The binder covers a surface of a transcriptional regulator from Burkholderiales (the sequence may be just one domain) formed by two short helices and their neighbouring loops. Proline, valine, leucine and tryptophan side chains lie there among charged residues. All structures and binding effects described here are computed, and none has been measured.

Target sequence: MDPNPIDQAAAIVGSKASLAHLLGVTRAAVGQWSDSGRRVPAEHCPRIEAATKGAVRCEDLRPDVPWQVLRCGPRATGDAVHVLEGGVNAVQAA

Starting binder, an 85-residue minibinder: SALFSSSLSARQRRRIRRNMRLLRRLLENKGDQLSPDDRRFFQRIYRMLQRVYEVGGALSDEEYAKIGISKATAEAILERVFAAQ

Computed backbone of the complex, before any changes:
Amino acid sequence: MDPNPIDQAAAIVGSKASLAHLLGVTRAAVGQWSDSGRRVPAEHCPRIEAATKGAVRCEDLRPDVPWQVLRCGPRATGDAVHVLEGGVNAVQAA
Amino acid sequence: SALFSSSLSARQRRRIRRNMRLLRRLLENKGDQLSPDDRRFFQRIYRMLQRVYEVGGALSDEEYAKIGISKATAEAILERVFAAQ
Repeated sequence: MDPNPIDQAAAIVGSKASLAHLLGVTRAAVGQWSDSGRRVPAEHCPRIEAATKGAVRCEDLRPDVPWQVLRCGPRATGDAVHVLEGGVNAVQAA
Repeated sequence: SALFSSSLSARQRRRIRRNMRLLRRLLENKGDQLSPDDRRFFQRIYRMLQRVYEVGGALSDEEYAKIGISKATAEAILERVFAAQ
């Protein structure tokens, strides 16, 4: 089995405690997602994806959820989309 | 907000509308296949997109709270909606 995506996310943001703080949940909850096979609530997945800058994706965390509904249109190269005013690429929100 | 300037562009509006259609179809056709929590989450996303479209821009913290999605989560979702990938 590939590395647990929660463990990967925790390593990127610093620790499971840091990840829990980011999400507004307890450290114990993050531990359950990592250790017990308890599924990550879908509501937390977009924040984790954003915090890891895409390294851990919603699809990695909850492959049973049809995340494709949150991405429109045919895939285009990202170059044209990056040219949004004021870094609105939102993708790099501070 | 950083997600978009002061208002939605025509392209952003089209992306929101498309995502709302996709979400509606998901909820109508496969809603029973989602867990209750996942279904509620996608319903909240639909409502958030609807409000962003109606307002034409960023929502206030109060409006996000009313919908039941944190601002941080909403912004992460909009990032996916506006991304070209």

Helices 1 and 2 of the binder lie along the target's stretch from Val65 to Cys72, helix 2 also reaches Ala42 and Glu43, and helix 4 sits over Pro46 and Arg47. Each design makes substitutions in the incumbent, the best binder so far, and is compared with it.

## Design 1: R15L, N19A, D38A

Our model estimates that R15L, N19A and D38A together boost binding. In helix 1, Arg15 rests on the target's Cys72, whereas Leu15 has no stable partner. Ala19 gives up the asparagine's contact with target Leu70 and its hydrogen bond to the Arg71 backbone, and only grazes Val69 and Cys72.

In helix 2, Asp38 forms a salt bridge with the target's Arg62 but lies near the like-charged Asp64. Ala38 instead sits against Val65. The binder shifts, its Ser35 and Asp37 take over the pairing with Arg62, and its Phe42 leaves Leu70. Relieving repulsion while retaining a salt bridge may explain the gain, although no substitution is tested alone. This design becomes the incumbent.

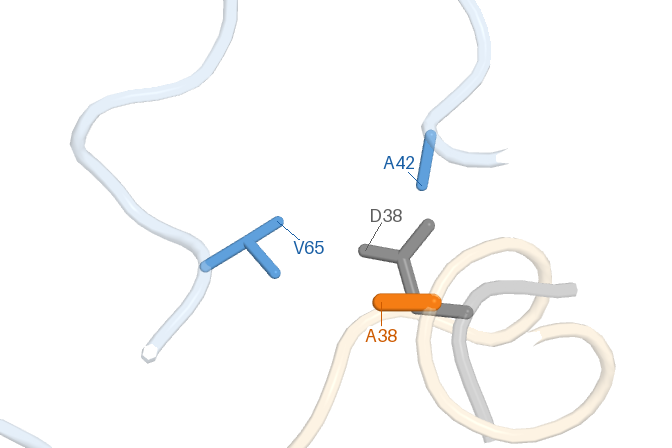
D38A near target Ala42 and Val65, with the old binder laid onto the new pose; in all close-ups the old side chain is gray, the new one orange and target residues blue. The close-ups each come from a single predicted structure, whose polar contacts are dashed; the text goes by what most predictions agree on, which may be fewer bonds.

## Design 2: A84Y

If the binder is edited by A84Y, it is predicted to bind about as strongly. Ala84, in the terminal loop, touches the target's Cys72, while the tyrosine reaches Gly73 and Pro74. The ring seems merely to trade one peripheral contact for another, and the incumbent stays.

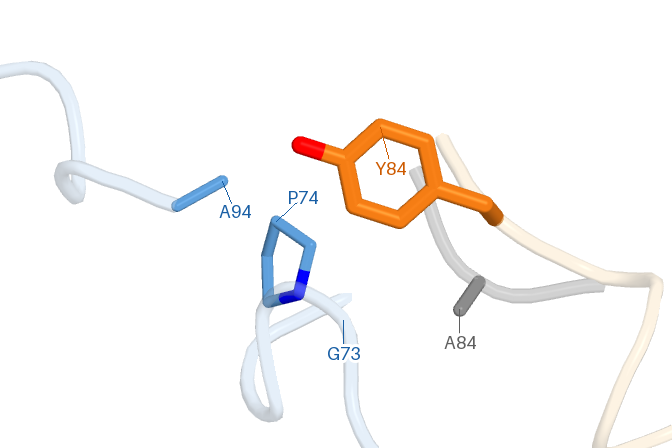
A84Y with target Gly73, Pro74 and Ala94, the old binder laid onto the new pose.

## Design 3: L34Y

For the L34Y variant, predicted binding deteriorates sharply. Both side chains, in the loop between helices 1 and 2, lie against the target's Pro66, but with tyrosine the binder's Leu22 loses target Val69. The longer, rigid ring may fit poorly and disturb helix 1, though the contacts hardly account for so large a drop. Leu34 is retained.

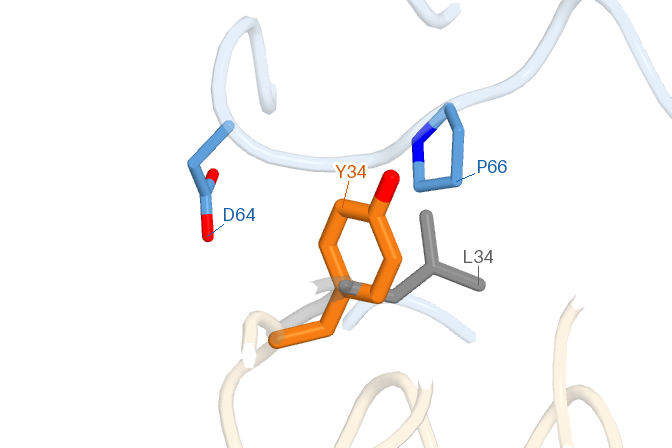
L34Y beside target Asp64 and Pro66.

## Design 4: A19R, N29D, I45M

The computed outcome of A19R, N29D and I45M is a complex of about the same stability. Arg19 adds a hydrogen bond to the backbone of the target's Val69, Met45 covers Leu70 as isoleucine does, and position 29 stays off the interface. The pose shifts, costing the binder's Leu22 its contacts with target Val69 and Leu84, and Leu23 its contact with Leu70. Gains and losses may cancel, and none of the three is kept.

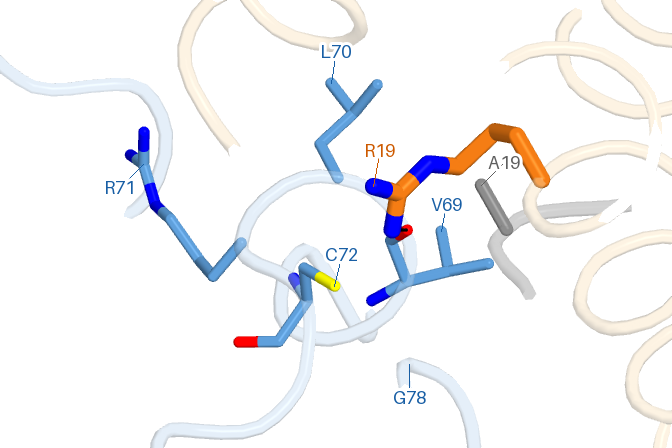
A19R with target Val69, Leu70, Arg71, Cys72 and Gly78.

## Design 5: L22Q

Once L22Q is in the sequence, affinity is expected to be higher. Leu22, in helix 1, makes nonpolar contacts with the target's Val69 and Leu84. Glutamine replaces them with a hydrogen bond to the Val69 backbone. An exposed backbone group can plausibly be served better by an amide than by a hydrocarbon side chain. Gln22 joins the incumbent.

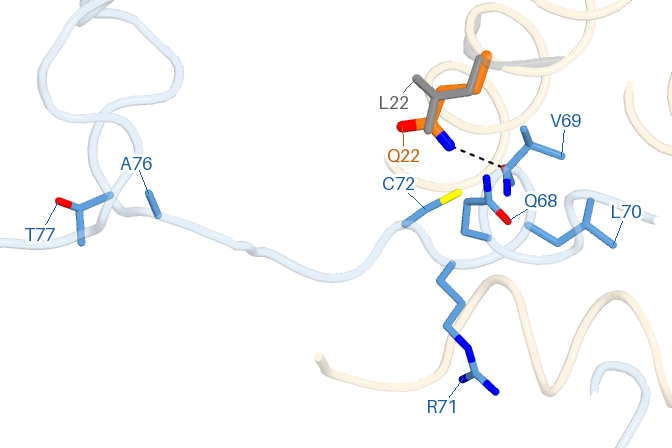
L22Q with target Gln68 through Cys72, Ala76 and Thr77.

## Design 6: L15N, F42W, I77D

Relative to the incumbent, the combination of L15N, F42W and I77D probably binds far worse. The model cannot place this binder reliably, so its new contacts are unknown. In the incumbent, Leu15 has come to touch the target's Cys72, Phe42 nestles among Val65, Pro66, Trp67 and Val69, and Ile77 lies on Pro46. Tryptophan could crowd its site, and aspartate puts a charge against a nonpolar ring, but the blame cannot be divided. All three are discarded.

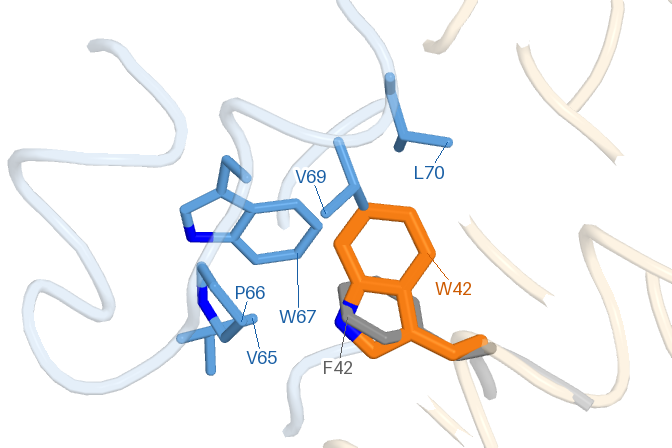
F42W with target Val65, Pro66, Trp67, Val69 and Leu70, the variant laid onto the earlier design's pose.

## Design 7: F42Y

The model estimates that F42Y greatly diminishes binding. Tyrosine keeps the target's Val65, Pro66 and Val69 and hydrogen-bonds to the Pro66 backbone, but loses Trp67. The binder's Arg80 gains contact with target Arg71, while Leu15 leaves Cys72 and Gln22 loses its hydrogen bond. The site appears to fit phenylalanine so closely that one extra hydroxyl unsettles its surroundings, even when it finds a partner. Phe42 stays.

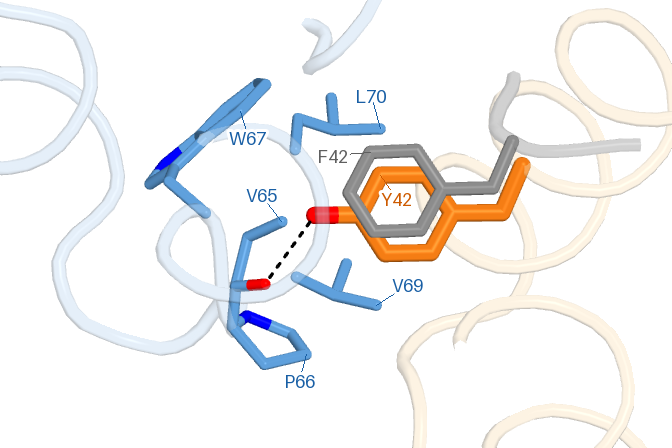
F42Y among target Val65, Pro66, Trp67, Val69 and Leu70.

## Design 8: R18Y, D37T, A76F

With R18Y, D37T and A76F, the binder is predicted to bind much less strongly, and no trustworthy pose emerges. In the incumbent, Arg18 touches the target's Cys72 and hydrogen-bonds to its backbone. Asp37 pairs with target Arg62 and bonds to the Ala42 backbone, and Ala76 sits on Pro46. Threonine cannot form that salt bridge, and either new ring might be hard to accommodate, but the cause is unresolved. The incumbent is unchanged.

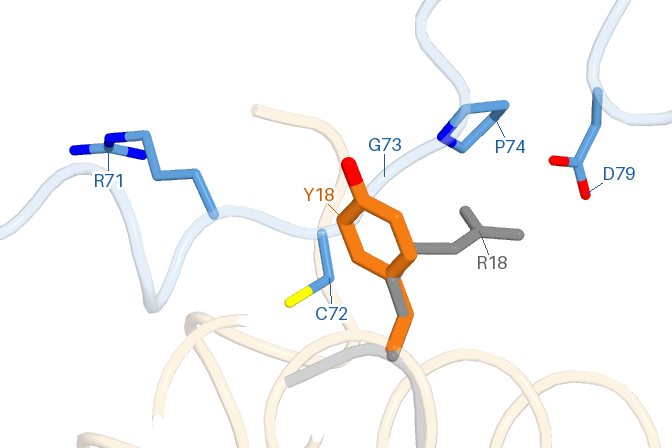
R18Y with target Arg71, Cys72, Gly73, Pro74 and Asp79, the variant laid onto the earlier design's pose.

## Design 9: D37S, A72V, A76L

For the D37S, A72V and A76L variant, binding probably deteriorates severely. Ser37 retains neither of the aspartate's polar links. In helix 4, Val72 stays on the target's Arg47, and Leu76 extends from Pro46 to Arg47 and Ala50. The binder shifts, gaining contacts with target Leu70 and Arg75, but its Leu26 leaves Val69, Ala38 leaves Val65 and Phe41 leaves Pro46.

Like design 8, this one removes Asp37 and enlarges Ala76, so either change could underlie both results. It is set aside.

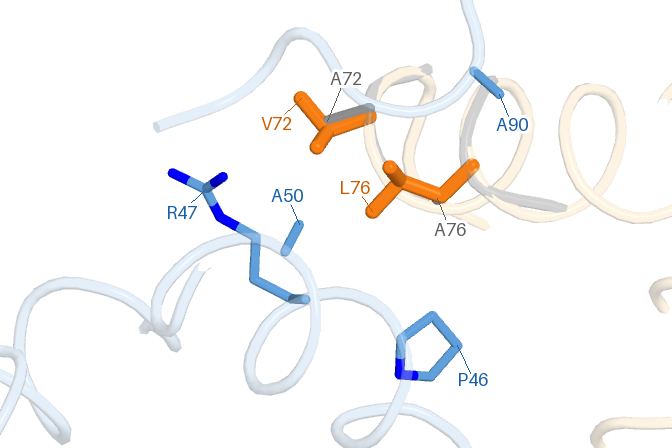
A76L and A72V with target Pro46, Arg47, Ala50 and Ala90, the old binder laid onto the new pose.

## Design 10: L26N

The predicted outcome of L26N is a less stable complex. Leu26, in helix 1, spans the target's Pro66 and Val69, whereas asparagine touches only Val69. The binder's Gln22 and Ala84 gain contacts, but Arg18 no longer rests on target Cys72, nor Phe42 on Trp67. A polar amide with no hydrogen bond to the target seems a poor cover for this nonpolar patch, and leucine is kept.

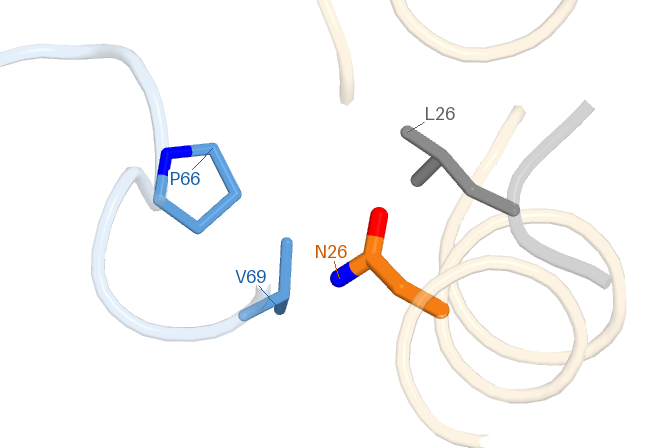
L26N beside target Pro66 and Val69.

## Design 11: R80I

Once R80I is introduced, modelled affinity is higher. Arg80, in helix 4, forms salt bridges with the target's Glu49 and Glu59 and touches Leu70, but sits near the positive Arg71. Isoleucine fits against Pro46, Glu49, Leu70 and Arg71. The binder's Thr73 and Ala76 also settle onto target Arg47 and Gln22 onto Val69, while Leu15 leaves Cys72.

Closer packing and relief from repulsion apparently outweigh the salt bridges, which are often worth little when exposed to water. Ile80 is carried forward.

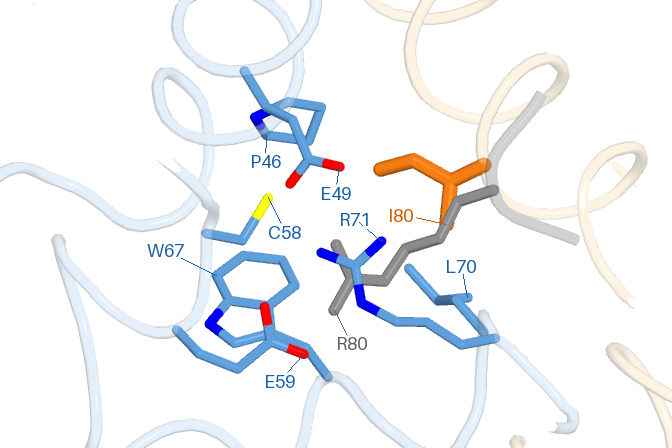
R80I with target Pro46, Glu49, Cys58, Glu59, Trp67, Leu70 and Arg71.

## Design 12: A19I

Compared with the incumbent, A19I probably binds about the same. Alanine only brushes the target's Val69. Isoleucine reaches Leu70 and Cys72, but the binder's Gln22 stops resting on Val69. As design 4 also suggests, position 19 seems to accept larger side chains without profiting from them. Ala19 remains.

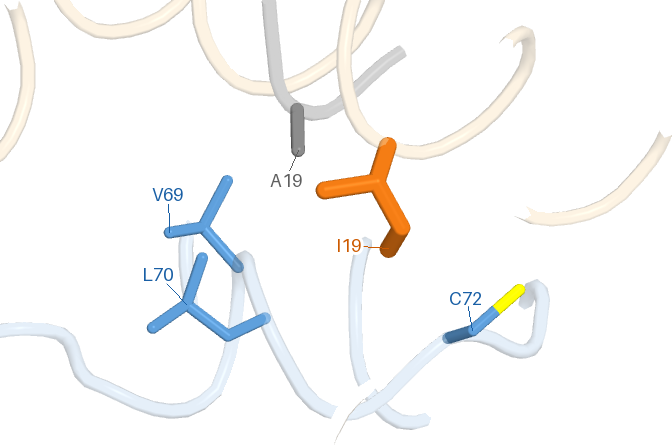
A19I with target Val69, Leu70 and Cys72.

## Design 13: F41M, F42I, A72E

Our model estimates that F41M, F42I and A72E diminish binding. Met41 keeps the target's Ala42, Glu43 and Pro46 but loses Trp67, and Ile42 has only a glancing contact with Val65. Glu72 lies against target Arg47 without forming a salt bridge. The pose shifts, bringing the binder's Val81 and Ala84 onto Leu70 and Arg71 and lifting Ala38 off Val65. Losing both rings around Trp67 is the likeliest cause, though it is not isolated. None of these is adopted.

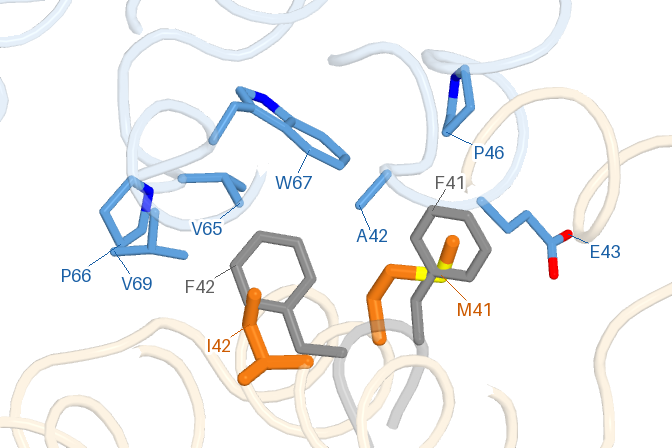
F41M and F42I with target Ala42, Glu43, Pro46, Val65, Pro66, Trp67 and Val69.

## Design 14: L3A

Edited by L3A, the binder is expected to bind about as strongly. Neither side chain, in the binder's opening loop, makes lasting contact with the target, which fits the lack of effect. The incumbent stands.

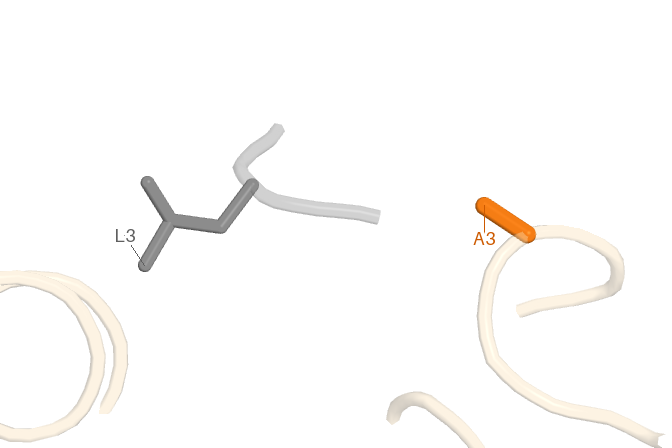
L3A, with the old binder laid onto the new pose and no target residue near enough to draw.

## Design 15: L3V, K30R, Q50R

For the L3V, K30R and Q50R variant, binding probably persists about unchanged. These positions, in the opening loop, helix 1 and helix 2, have no steady partner on the target before or after. The pose moves, but the substitutions are not kept.

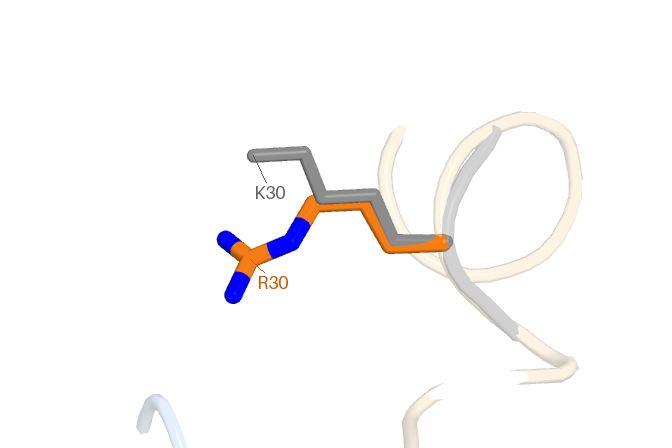
K30R, with the old binder laid onto the new pose and no target residue within drawing range.

## Design 16: S35A

The modelled outcome of S35A is an essentially unchanged stability. Ser35, in the loop before helix 2, hydrogen-bonds to the target's Arg62, while alanine merely skims Arg39, Arg62 and Asp64. The binder's Lys30 and Leu34 pick up target Leu84, and Gln22 loses its packing against Val69. The serine's bond looks dispensable, perhaps because Asp37 also engages Arg62. The incumbent keeps Ser35.

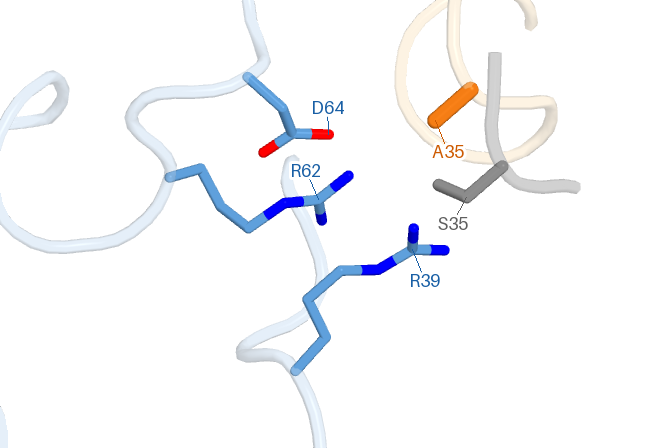
S35A with target Arg39, Arg62 and Asp64.

## What this target wants from a binder

The best binder is design 11, carrying R15L, N19A, L22Q, D38A and R80I. It is predicted to bind far better than the start, with a confidently modelled interface.

Final sequence: SALFSSSLSARQRRLIRRAMRQLRRLLENKGDQLSPDARRFFQRIYRMLQRVYEVGGALSDEEYAKIGISKATAEAILEIVFAAQ

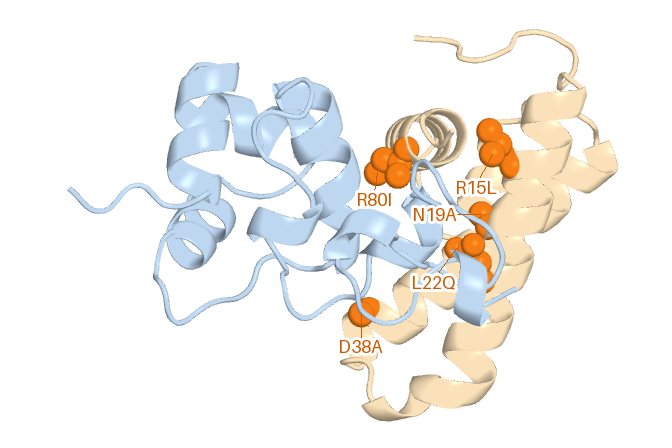
The final complex, with the target pale blue, the binder pale orange and side chains that differ from the start as orange spheres.

The predictions favor a closely fitted nonpolar core. The binder's Phe41 and Phe42 flank the target's Trp67, Leu23, Leu26 and Leu34 cover Pro66, Val69 and Leu70, and Ile45 adds to the cover of Leu70. In helix 4, Ile77 lies on target Pro46, and isoleucine is preferred to arginine at position 80, beside Arg71.

Around that core, they favor glutamine at binder position 22, although in the final model it rests against target Val69 and its earlier hydrogen bond is not evident. Evidence from combined substitutions also supports an aspartate at 37 facing target Arg62, a small neutral residue at 38 near Asp64, and alanine at 76. Binder positions 3, 19, 35 and 84 tolerate the changes tried.

The predictions argue against tyrosine at binder positions 34 and 42, against asparagine at 26 and, less directly, against removing both phenylalanines or placing a charge beside a like charge on the target.